The target is a bacterial carboxymuconolactone decarboxylase-like domain-containing protein.

Target sequence: MKKKSGLPFSYNRFQEEFPEIEKQYDQLARKCHASGPLNEKTRRLIKLGMAIGSNSEGAIKSHTRRALALGITPKEIRHAVLLGLTTIGFPKMVAALNWAHEALEEGPIKHQRGD

Starting antibody Fv, with VH and VL each numbered sequentially: VH: QVQLVQSGAEVKKPGSSVKVSCKASGGTFSKYAFSWVRQAPGQGLEWMGGINLILNEINYAQKFQGRVTITADESTSTAYMELSSLRSEDTAVYYCARGLEGTGEDADLADLVLEIWGQGTTVTVSS VL: QSALTQPASVSASPGQSITISCTGTSSDVGKIYLVSWYQQHPGKAPKLLIFDTDDRESGVSHRFSGSKSGNTASLTISGLQAEDEADYYCASRDSNLRLVFGTGTKVTVL

In silico complex, binder last:
């Protein structure tokens, strides 16, 4: 499997197995980003919050790295995780915090160049 | 071949406006973000603002908020920057630059890197 | 306002290596944004050298490399050549997610 900078391993497999579906999914994602009044920072923090709520390690790490690449600070990312304490409970919030810390150590997602 | 070709040099009086064009060739215009960067004589590069055509979003540097208007015409593959209420301090070379192709969940990252640059447009503001 | 500080000038003889620093003032400790590096010869438009901190743009010599440590990004030019005499700028996002250029570094080849 060819490594793509910043993409999760499970996403790369999805792209390889279902390239036509991934293409449509990609276009849908662009429309979701573009179709409302929320700015870049707000959209990224909301998506991170949804990932935290889903309790998905891959989603939390991926959205943390994307937020960091956009310029959202580690302090802001940790605050977004903490807000989950009173919504998803302490055990899930702590798990999300640990995964966010791992993603912060990994660093920001990098650009994938189209060829 | 990807190219950004800018409009020619301009001499302007204080208080007037200037509109600089940036025509892109090569690639699909709507898959990119375009930034405007200026450089006063002997000075460094200064980001003024940009338009992300993937997301239809425009952002301005705070310093230029209210004086700069950035637009684009997809039918002619041309981006524009208009700077109003010109002062002598606005004398500079104005560059347009194109970011990397935007993809999926990362369309908002398309303007972080300025890959292709126009030749620059000299704007001189003098009385 | 620029938040990225670079040395005003750096000089060295042909064949030597130089390093240009780019230091932010508003990042969390040990975390910095992705950085790009641009070369500008007199009278010319800037040219992208490095993006995503350490990735070289297509067609850029392997003598150019990028790195970061803490809140400082670095551009290294090894095997310095006369044509490397130019101005160099880093760029990154600020806390408002807007692009910011560094103060610029003039490289002189002795």
């Amino acid at each position: 499997m060819k490594k793509k900078s910043g993409l999760p391993f499970s996403y790369n497999r999805f792209q390889e197995e279902f390239p036509e579906i991934e293409k449509q999914y990609d276009q849908l994602a662009r429309k979701c980003h573009a179709s409302g009044p929320l700015n870049e920072k707000t959209r990224r923090l909301i998506k991170l919050g949804m990932a935290i709520g889903s309790n998905s390690e891959g989603a939390i790490k991926s959205h943390t790295r994307r937020a960091l690449a956009l310029g959202i600070t580690p302090k802001e990312i940790r605050h977004a995780v903490l807000l989950g304490l009173t919504t998803i409970g302490f055990p899930k919030m702590v798990a999300a915090l640990n995964w966010a810390h791992e993603a912060l150590e990994e660093g920001p997602i990098k650009h994938q160049r189209g060829d | 071949q990807v190219q950004l070709v800018q409009s020619g040099a301009e001499v302007k009086k204080p208080g007037s406006s200037v509109k600089v064009s940036c025509k892109a060739s090569g690639g699909t215009f709507s898959k990119y973000a375009f930034s405007w960067v200026r450089q006063a004589p002997g000075q460094g590069l200064e980001w003024m603002g940009g338009i992300n055509l993937i997301l239809n979003e425009i952002n301005y540097a705070q310093k230029f908020q209210g004086r700069v208007t950035i637009t684009a015409d997809e039918s002619t593959s041309t981006a524009y920057m208009e700077l109003s209420s010109l002062r002598s301090e606005d004398t500079a070379v104005y560059y347009c630059a194109r970011g990397l192709e935007g993809t999926g969940e990362d369309a908002d990252l398309a303007d972080l890197v300025l890959e292709i640059w126009g030749q620059g447009t000299t704007v001189t503001v003098s009385s | 306002q620029s938040a990225l500080t670079q040395p005003a000038s750096v000089s060295a003889s042909p064949g030597q290596s130089i390093t240009i620093s780019c230091t932010g003032t508003s990042s969390d400790v040990g975390k910095i944004y992705l950085v790009s590096w641009y070369q500008q010869h007199p009278g010319k438009a800037p040219k992208l050298l490095i993006f995503d901190t350490d990735d070289r743009e297509s067609g850029v010599s392997h003598r150019f490399s990028g790195s970061k440590s803490g809140n400082t990004a670095s551009l290294t030019i090894s095997g310095l050549q006369a044509e490397d005499e130019a101005d160099y700028y880093c760029a990154s996002r600020d806390s408002n997610l807007r692009l910011v250029f560094g103060t610029g570094t003039k490289v002189t080849v002795l």

Every structure and every effect on binding described here comes from computation, not experiment.

## Step 1: VH 103 and VL 54

With VH Thr103 to Ser and VL Asp54 to Thr, the complex is predicted to form about as readily as before. VH 103, in CDR-H3, only grazes target Asp26 either way. In CDR-L2, a salt bridge to target Lys110 becomes a hydrogen bond, which may be an adequate replacement. The starting sequence remains the working design.

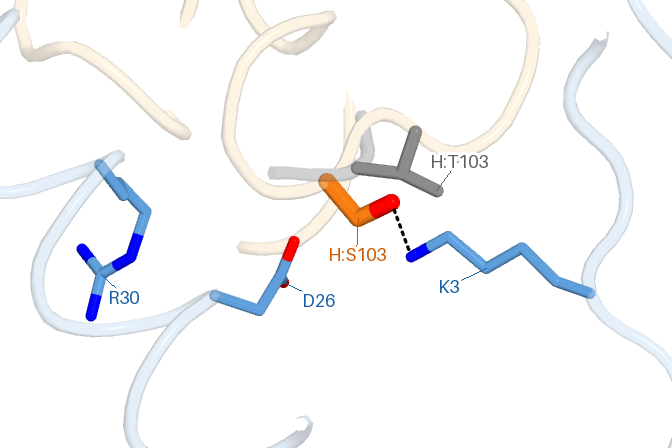
VH Thr103 to Ser near target Asp26 and Arg30, with the old side chain gray, the new one orange and target residues blue. These views use one predicted model apiece and draw its polar contacts as dashes; only those that persist from model to model count as bonds in the text.

## Step 2: VH 111 and VL 33

Predicted binding is impaired in the variant with VH Asp111 to Val and VL Tyr33 to Lys. Valine removes a negative charge near target Glu40, seemingly a relief. In CDR-L1, however, lysine loses tyrosine's packing and hydrogen bond at the backbone of target Gly71, which may cost more.

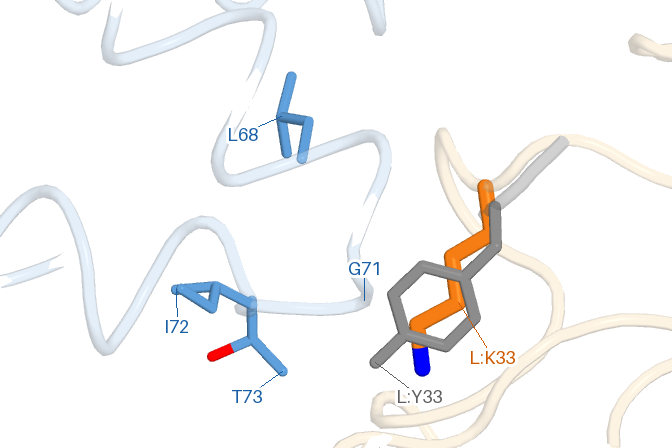
VL Tyr33 to Lys near target Leu68 and Gly71.

## Step 3: VL 54 and VL 95

The computed interface for VL Asp54 to Leu and VL Ser95 to Ala is worse than the working design's. Alanine, in CDR-L3, gives up only a faint contact with target Lys41. Leucine loses the salt bridge to target Lys110 and, unlike threonine, cannot offer a hydrogen bond instead, suggesting that this lysine needs a polar partner.

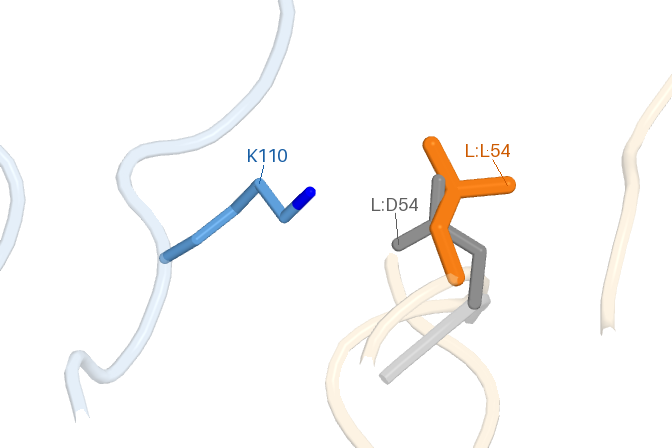
VL Asp54 to Leu beside target Lys110.

## Step 4: VH 100 and VH 112

The binder is modified through VH Leu100 to Pro and VH Leu112 to Met, and its predicted affinity falls. Both CDR-H3 leucines rest against target His111. Methionine keeps that contact and adds target Ala69, whereas proline nearly loses it. Proline also restricts the backbone, making it the likelier cause.

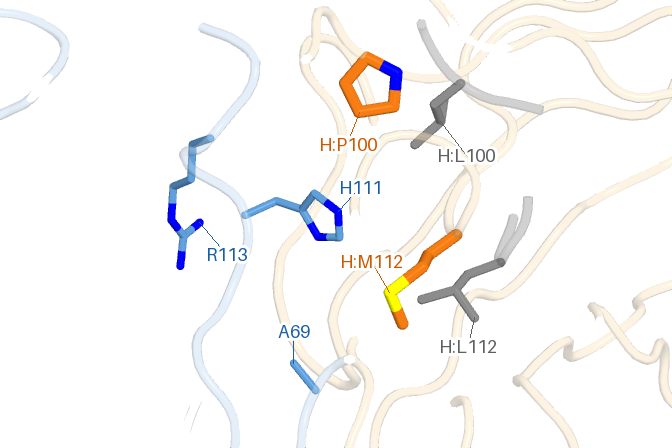
VH Leu100 to Pro and VH Leu112 to Met near target Ala69 and His111.

## Step 5: VH 59 and VL 52

Relative to the working design, VH Asn59 to His and VL Asp52 to Glu make the modelled interaction neither stronger nor weaker. VH 59, in CDR-H2, stays peripheral. The longer CDR-L2 acid retains packing on target Lys110 and His111 and a hydrogen bond to the latter's backbone. Other contacts with that histidine disappear, perhaps offset by a new salt bridge from VL Arg98 to target Glu40.

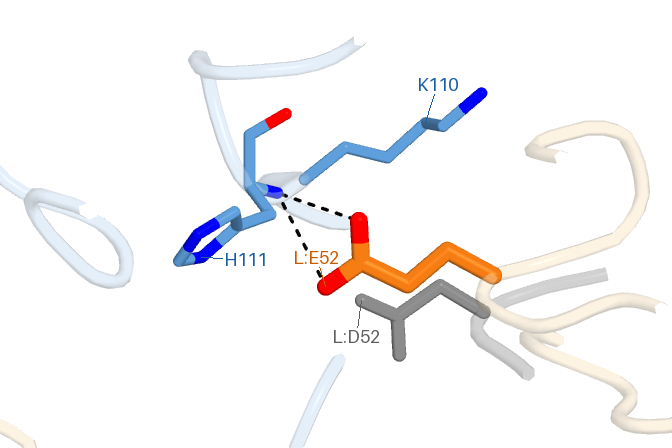
VL Asp52 to Glu beside target Lys110 and His111.

## Step 6: VH 106 and VL 93

According to the prediction, the variant with VH Asp106 to Gln and VL Arg93 to Asp binds far worse. The original VH aspartate pairs with target Arg44 and Arg66, and the VL arginine with target Glu40. Neutralizing one charge and reversing the other plausibly undoes this complementarity, but the variant cannot be placed reliably, so its contacts are unknown.

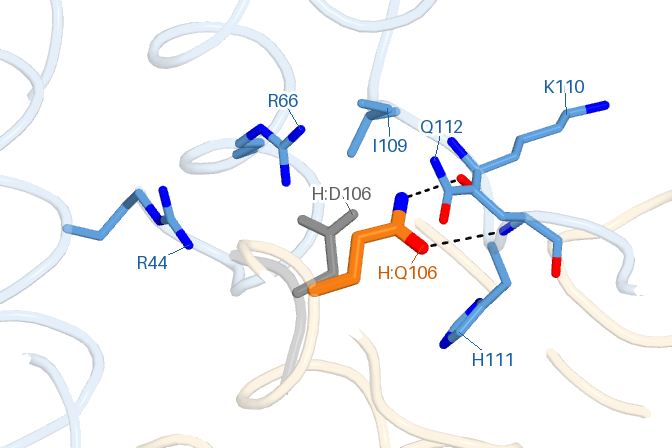
VH Asp106 to Gln with target Arg44 and Arg66.

## Step 7: VH 106 and VL 33

Upon VH Asp106 to Ser and VL Tyr33 to Arg, the complex is expected to form about as readily. Serine loses both salt bridges, while arginine preserves tyrosine's contacts with target Gly71. The VH acid thus seems dispensable here, which points toward the VL charge reversal in step 6 without isolating it.

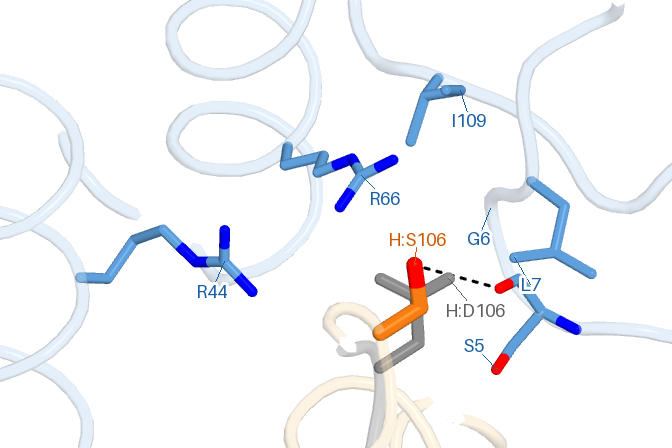
VH Asp106 to Ser near target Leu7, Arg44 and Arg66.

## Step 8: VH 115 and VL 33

Modelled binding is essentially unchanged with VH Glu115 to Gln and VL Tyr33 to Asn. Glutamine drops a CDR-H3 salt bridge to target Arg113. Asparagine hydrogen-bonds to the target backbone at Leu68 instead of Gly71. Both tolerated replacements at VL 33 keep a bond to this stretch of backbone, which lysine lacks.

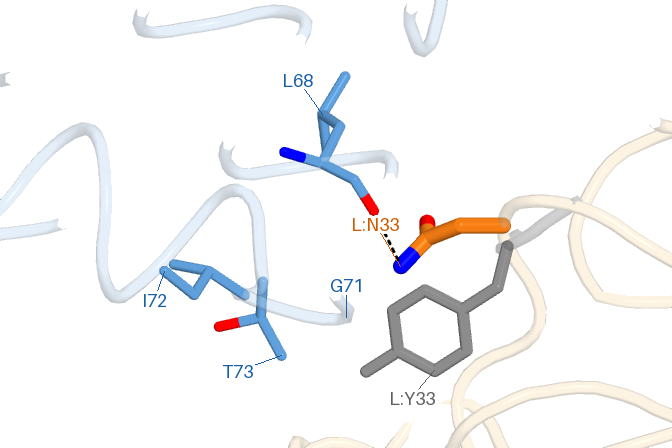
VL Tyr33 to Asn near target Leu68 and Gly71.

## Step 9: VH 100 and VL 28

For VH Leu100 to Phe and VL Asp28 to Arg, the computed interface roughly equals the working design's. Phenylalanine keeps target His111 and also reaches Arg113, while the CDR-L1 substitution loses a marginal contact with target Thr73. The added packing brings no evident net gain, and the starting sequence still stands.

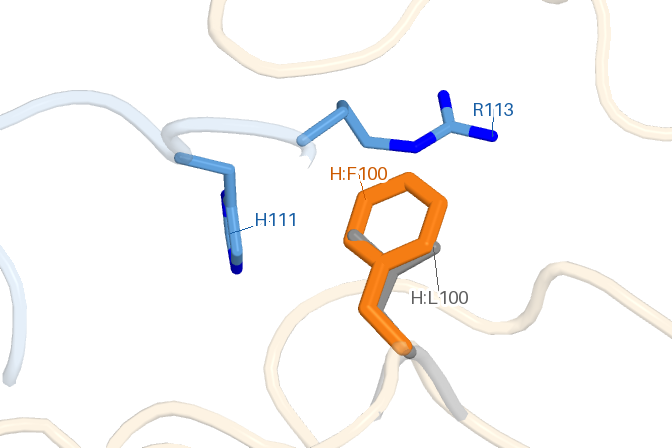
VH Leu100 to Phe beside target His111 and Arg113.

## Step 10: VH 54 and VH 109

The binder takes on VH Ile54 to Ser and VH Leu109 to Pro, and its predicted affinity rises. In CDR-H2, serine replaces packing on target Arg30 with a hydrogen bond. In CDR-H3, proline lies against target Glu40, giving up leucine's contacts with target Ala69, Leu70 and His111.

The pose also shifts: VH Glu105 leaves target Arg44 and Lys47 for Tyr11 and Arg66. The gain may reflect this rearrangement, and neither substitution can be credited alone. Both enter the working design.

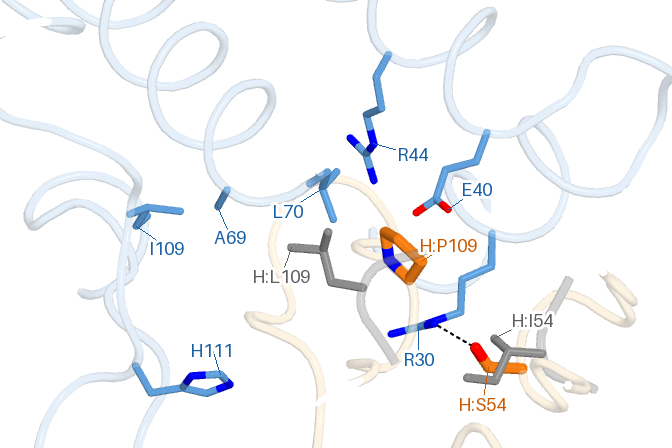
VH Leu109 to Pro and VH Ile54 to Ser with target Arg30, Glu40 and Leu70.

## Step 11: VH 103 and VL 55

VH Thr103 to Leu and VL Asp55 to Glu leave the modelled interaction about as strong as the working design's. In the shifted pose, threonine hydrogen-bonds to target Arg66; leucine trades this for packing on target Leu7, Ile109 and His111. The CDR-L2 glutamate loses salt bridges to target Lys110 and Arg113, so gains and losses may cancel. Neither is kept.

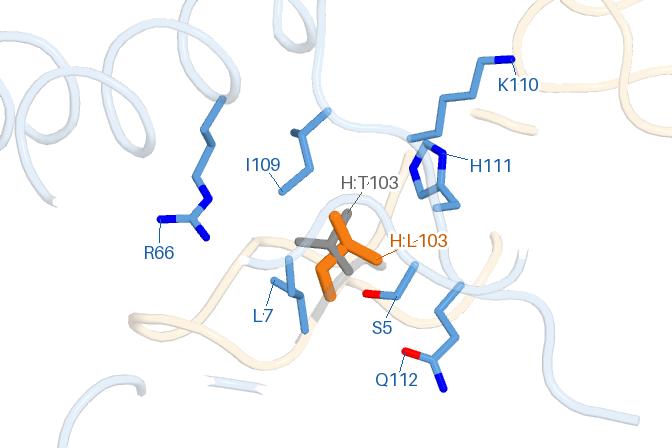
VH Thr103 to Leu among target Leu7, Arg66, Ile109 and His111.

## Step 12: VH 55 and VH 103

The variant with VH Leu55 to Ile and VH Thr103 to Asn is predicted to bind better than the working design. Isoleucine extends CDR-H2 packing along a target helix, from Arg30 to His33 and Ala34. Asparagine keeps the hydrogen bond to target Arg66 and rests on Leu7 instead of Ser5. Broader packing with the polar contact preserved may explain the gain, and both are carried forward.

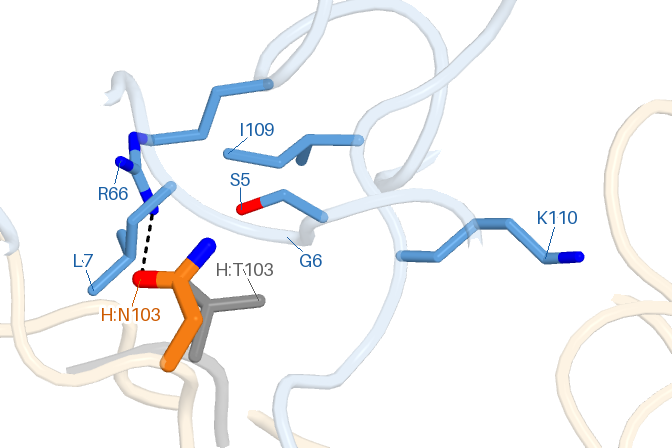
VH Thr103 to Asn near target Ser5, Leu7 and Arg66.

## Step 13: VH 105 and VL 95

With VH Glu105 to Trp and VL Ser95 to His, the complex is predicted to form more readily. Tryptophan sacrifices a salt bridge to target Arg66 and a hydrogen bond to Ser62, but its broad ring packs against both, along with target Leu7, Pro8, Tyr11 and His63. VL 95 simply keeps its backbone hydrogen bond to target Lys41, so the ring is the likelier contributor. Both join the working design.

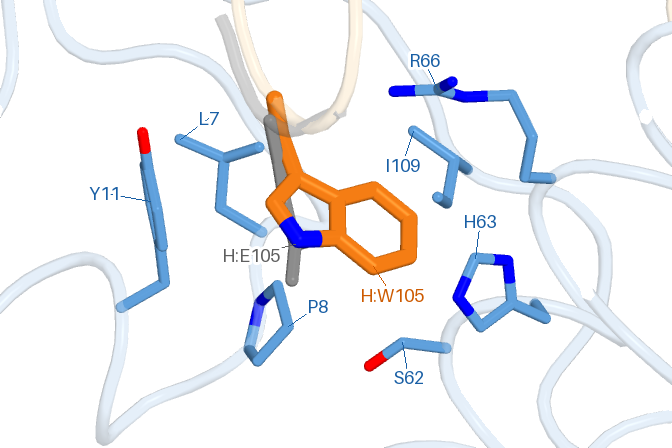
VH Glu105 to Trp among target Leu7, Pro8, Tyr11, Ser62, His63 and Arg66.

## Step 14: VH 100 and VH 103

Predicted binding is impaired by VH Leu100 to Arg together with VH Asn103 to Pro. Arginine retains target His111 and adds a bond to the backbone of target Gln112. Proline loses the hydrogen bond to target Arg66, and VH Trp105 slips off target Pro8, hinting at a distorted loop.

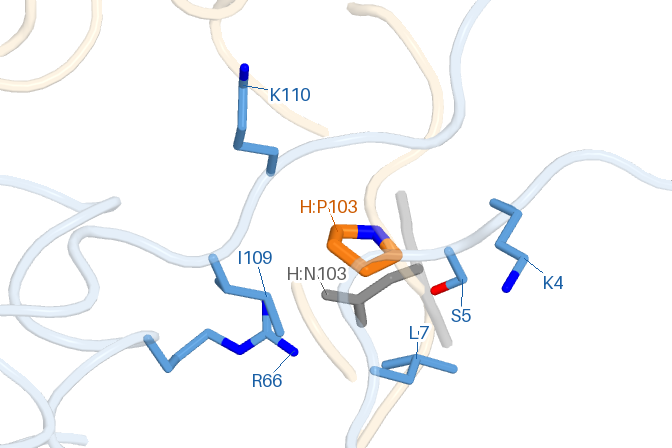
VH Asn103 to Pro near target Leu7 and Arg66.

## Step 15: VH 103 and VL 52

The computed interface for VH Asn103 to Val and VL Asp52 to Tyr is far worse than the working design's. Valine loses the bond to target Arg66, and tyrosine loses aspartate's hydrogen bonds to target His111. VH Leu100 and VH Asp111 also let go of that histidine, suggesting that the bulky ring disrupts its surroundings.

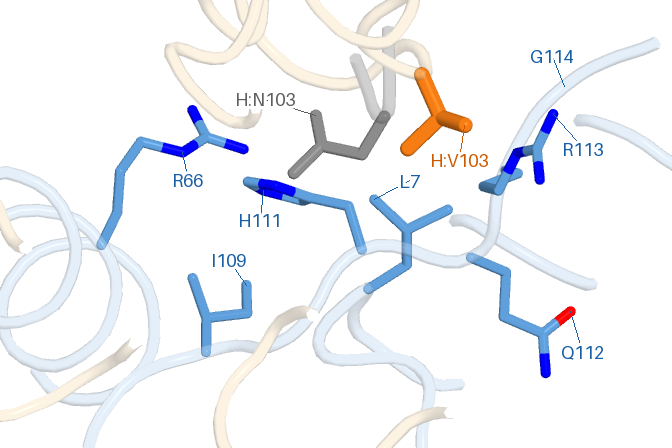
VH Asn103 to Val near target Leu7, Arg66 and His111.

## Step 16: VL 34 and VL 52

The binder is altered through VL Leu34 to Tyr and VL Asp52 to Phe, and its expected affinity falls sharply. The CDR-L1 leucine normally fits against target Ala69 and Pro108, while the aspartate bonds to target His111. Larger rings may crowd this region, though no reliable pose is available to confirm it.

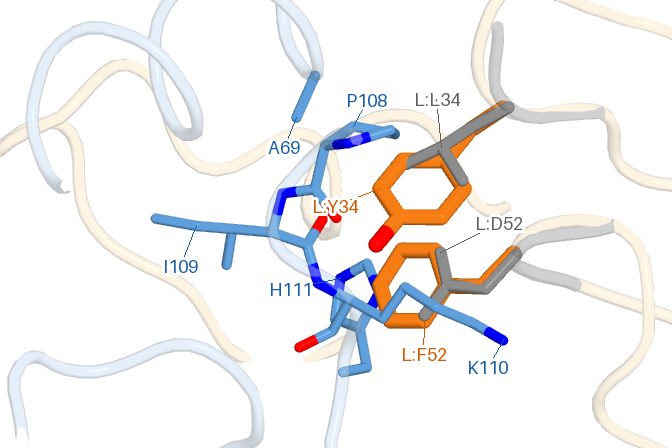
VL Leu34 to Tyr and VL Asp52 to Phe, laid onto the working design's pose near target Ala69, Pro108 and His111.

## What the target wants

The best design combines the substitutions of steps 10, 12 and 13 and is predicted to bind far better than the start.

Final sequence: VH: QVQLVQSGAEVKKPGSSVKVSCKASGGTFSKYAFSWVRQAPGQGLEWMGGINLSINEINYAQKFQGRVTITADESTSTAYMELSSLRSEDTAVYYCARGLEGNGWDADPADLVLEIWGQGTTVTVSS VL: QSALTQPASVSASPGQSITISCTGTSSDVGKIYLVSWYQQHPGKAPKLLIFDTDDRESGVSHRFSGSKSGNTASLTISGLQAEDEADYYCASRDHNLRLVFGTGTKVTVL

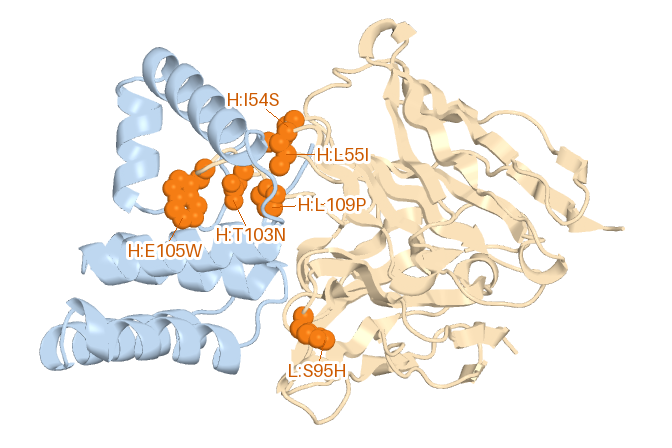
The final complex, with the target pale blue, the binder pale orange and side chains that differ from the start as orange spheres.

The predictions favor a large aromatic at VH 105 against target Tyr11 and His63, a hydrogen-bonding residue at VH 103 for target Arg66, and proline at VH 109. In this pose, VH Asp106 pairs with target Arg44 and Lys47. The helix bearing target Arg30 suits a small polar residue at VH 54 and a branched hydrophobic one at VH 55. Target Lys110 and His111 appear to want a polar partner at VL 54 and an acid at VL 52, while VL 33 and VL 34 pack around target Leu68 and Ala69.

The predictions argue most strongly against aromatics at VL 52 and an acid at VL 93, and also against proline at VH 100 or VH 103, lysine at VL 33 and leucine at VL 54. Because every substitution comes paired with another, each of these preferences remains an inference.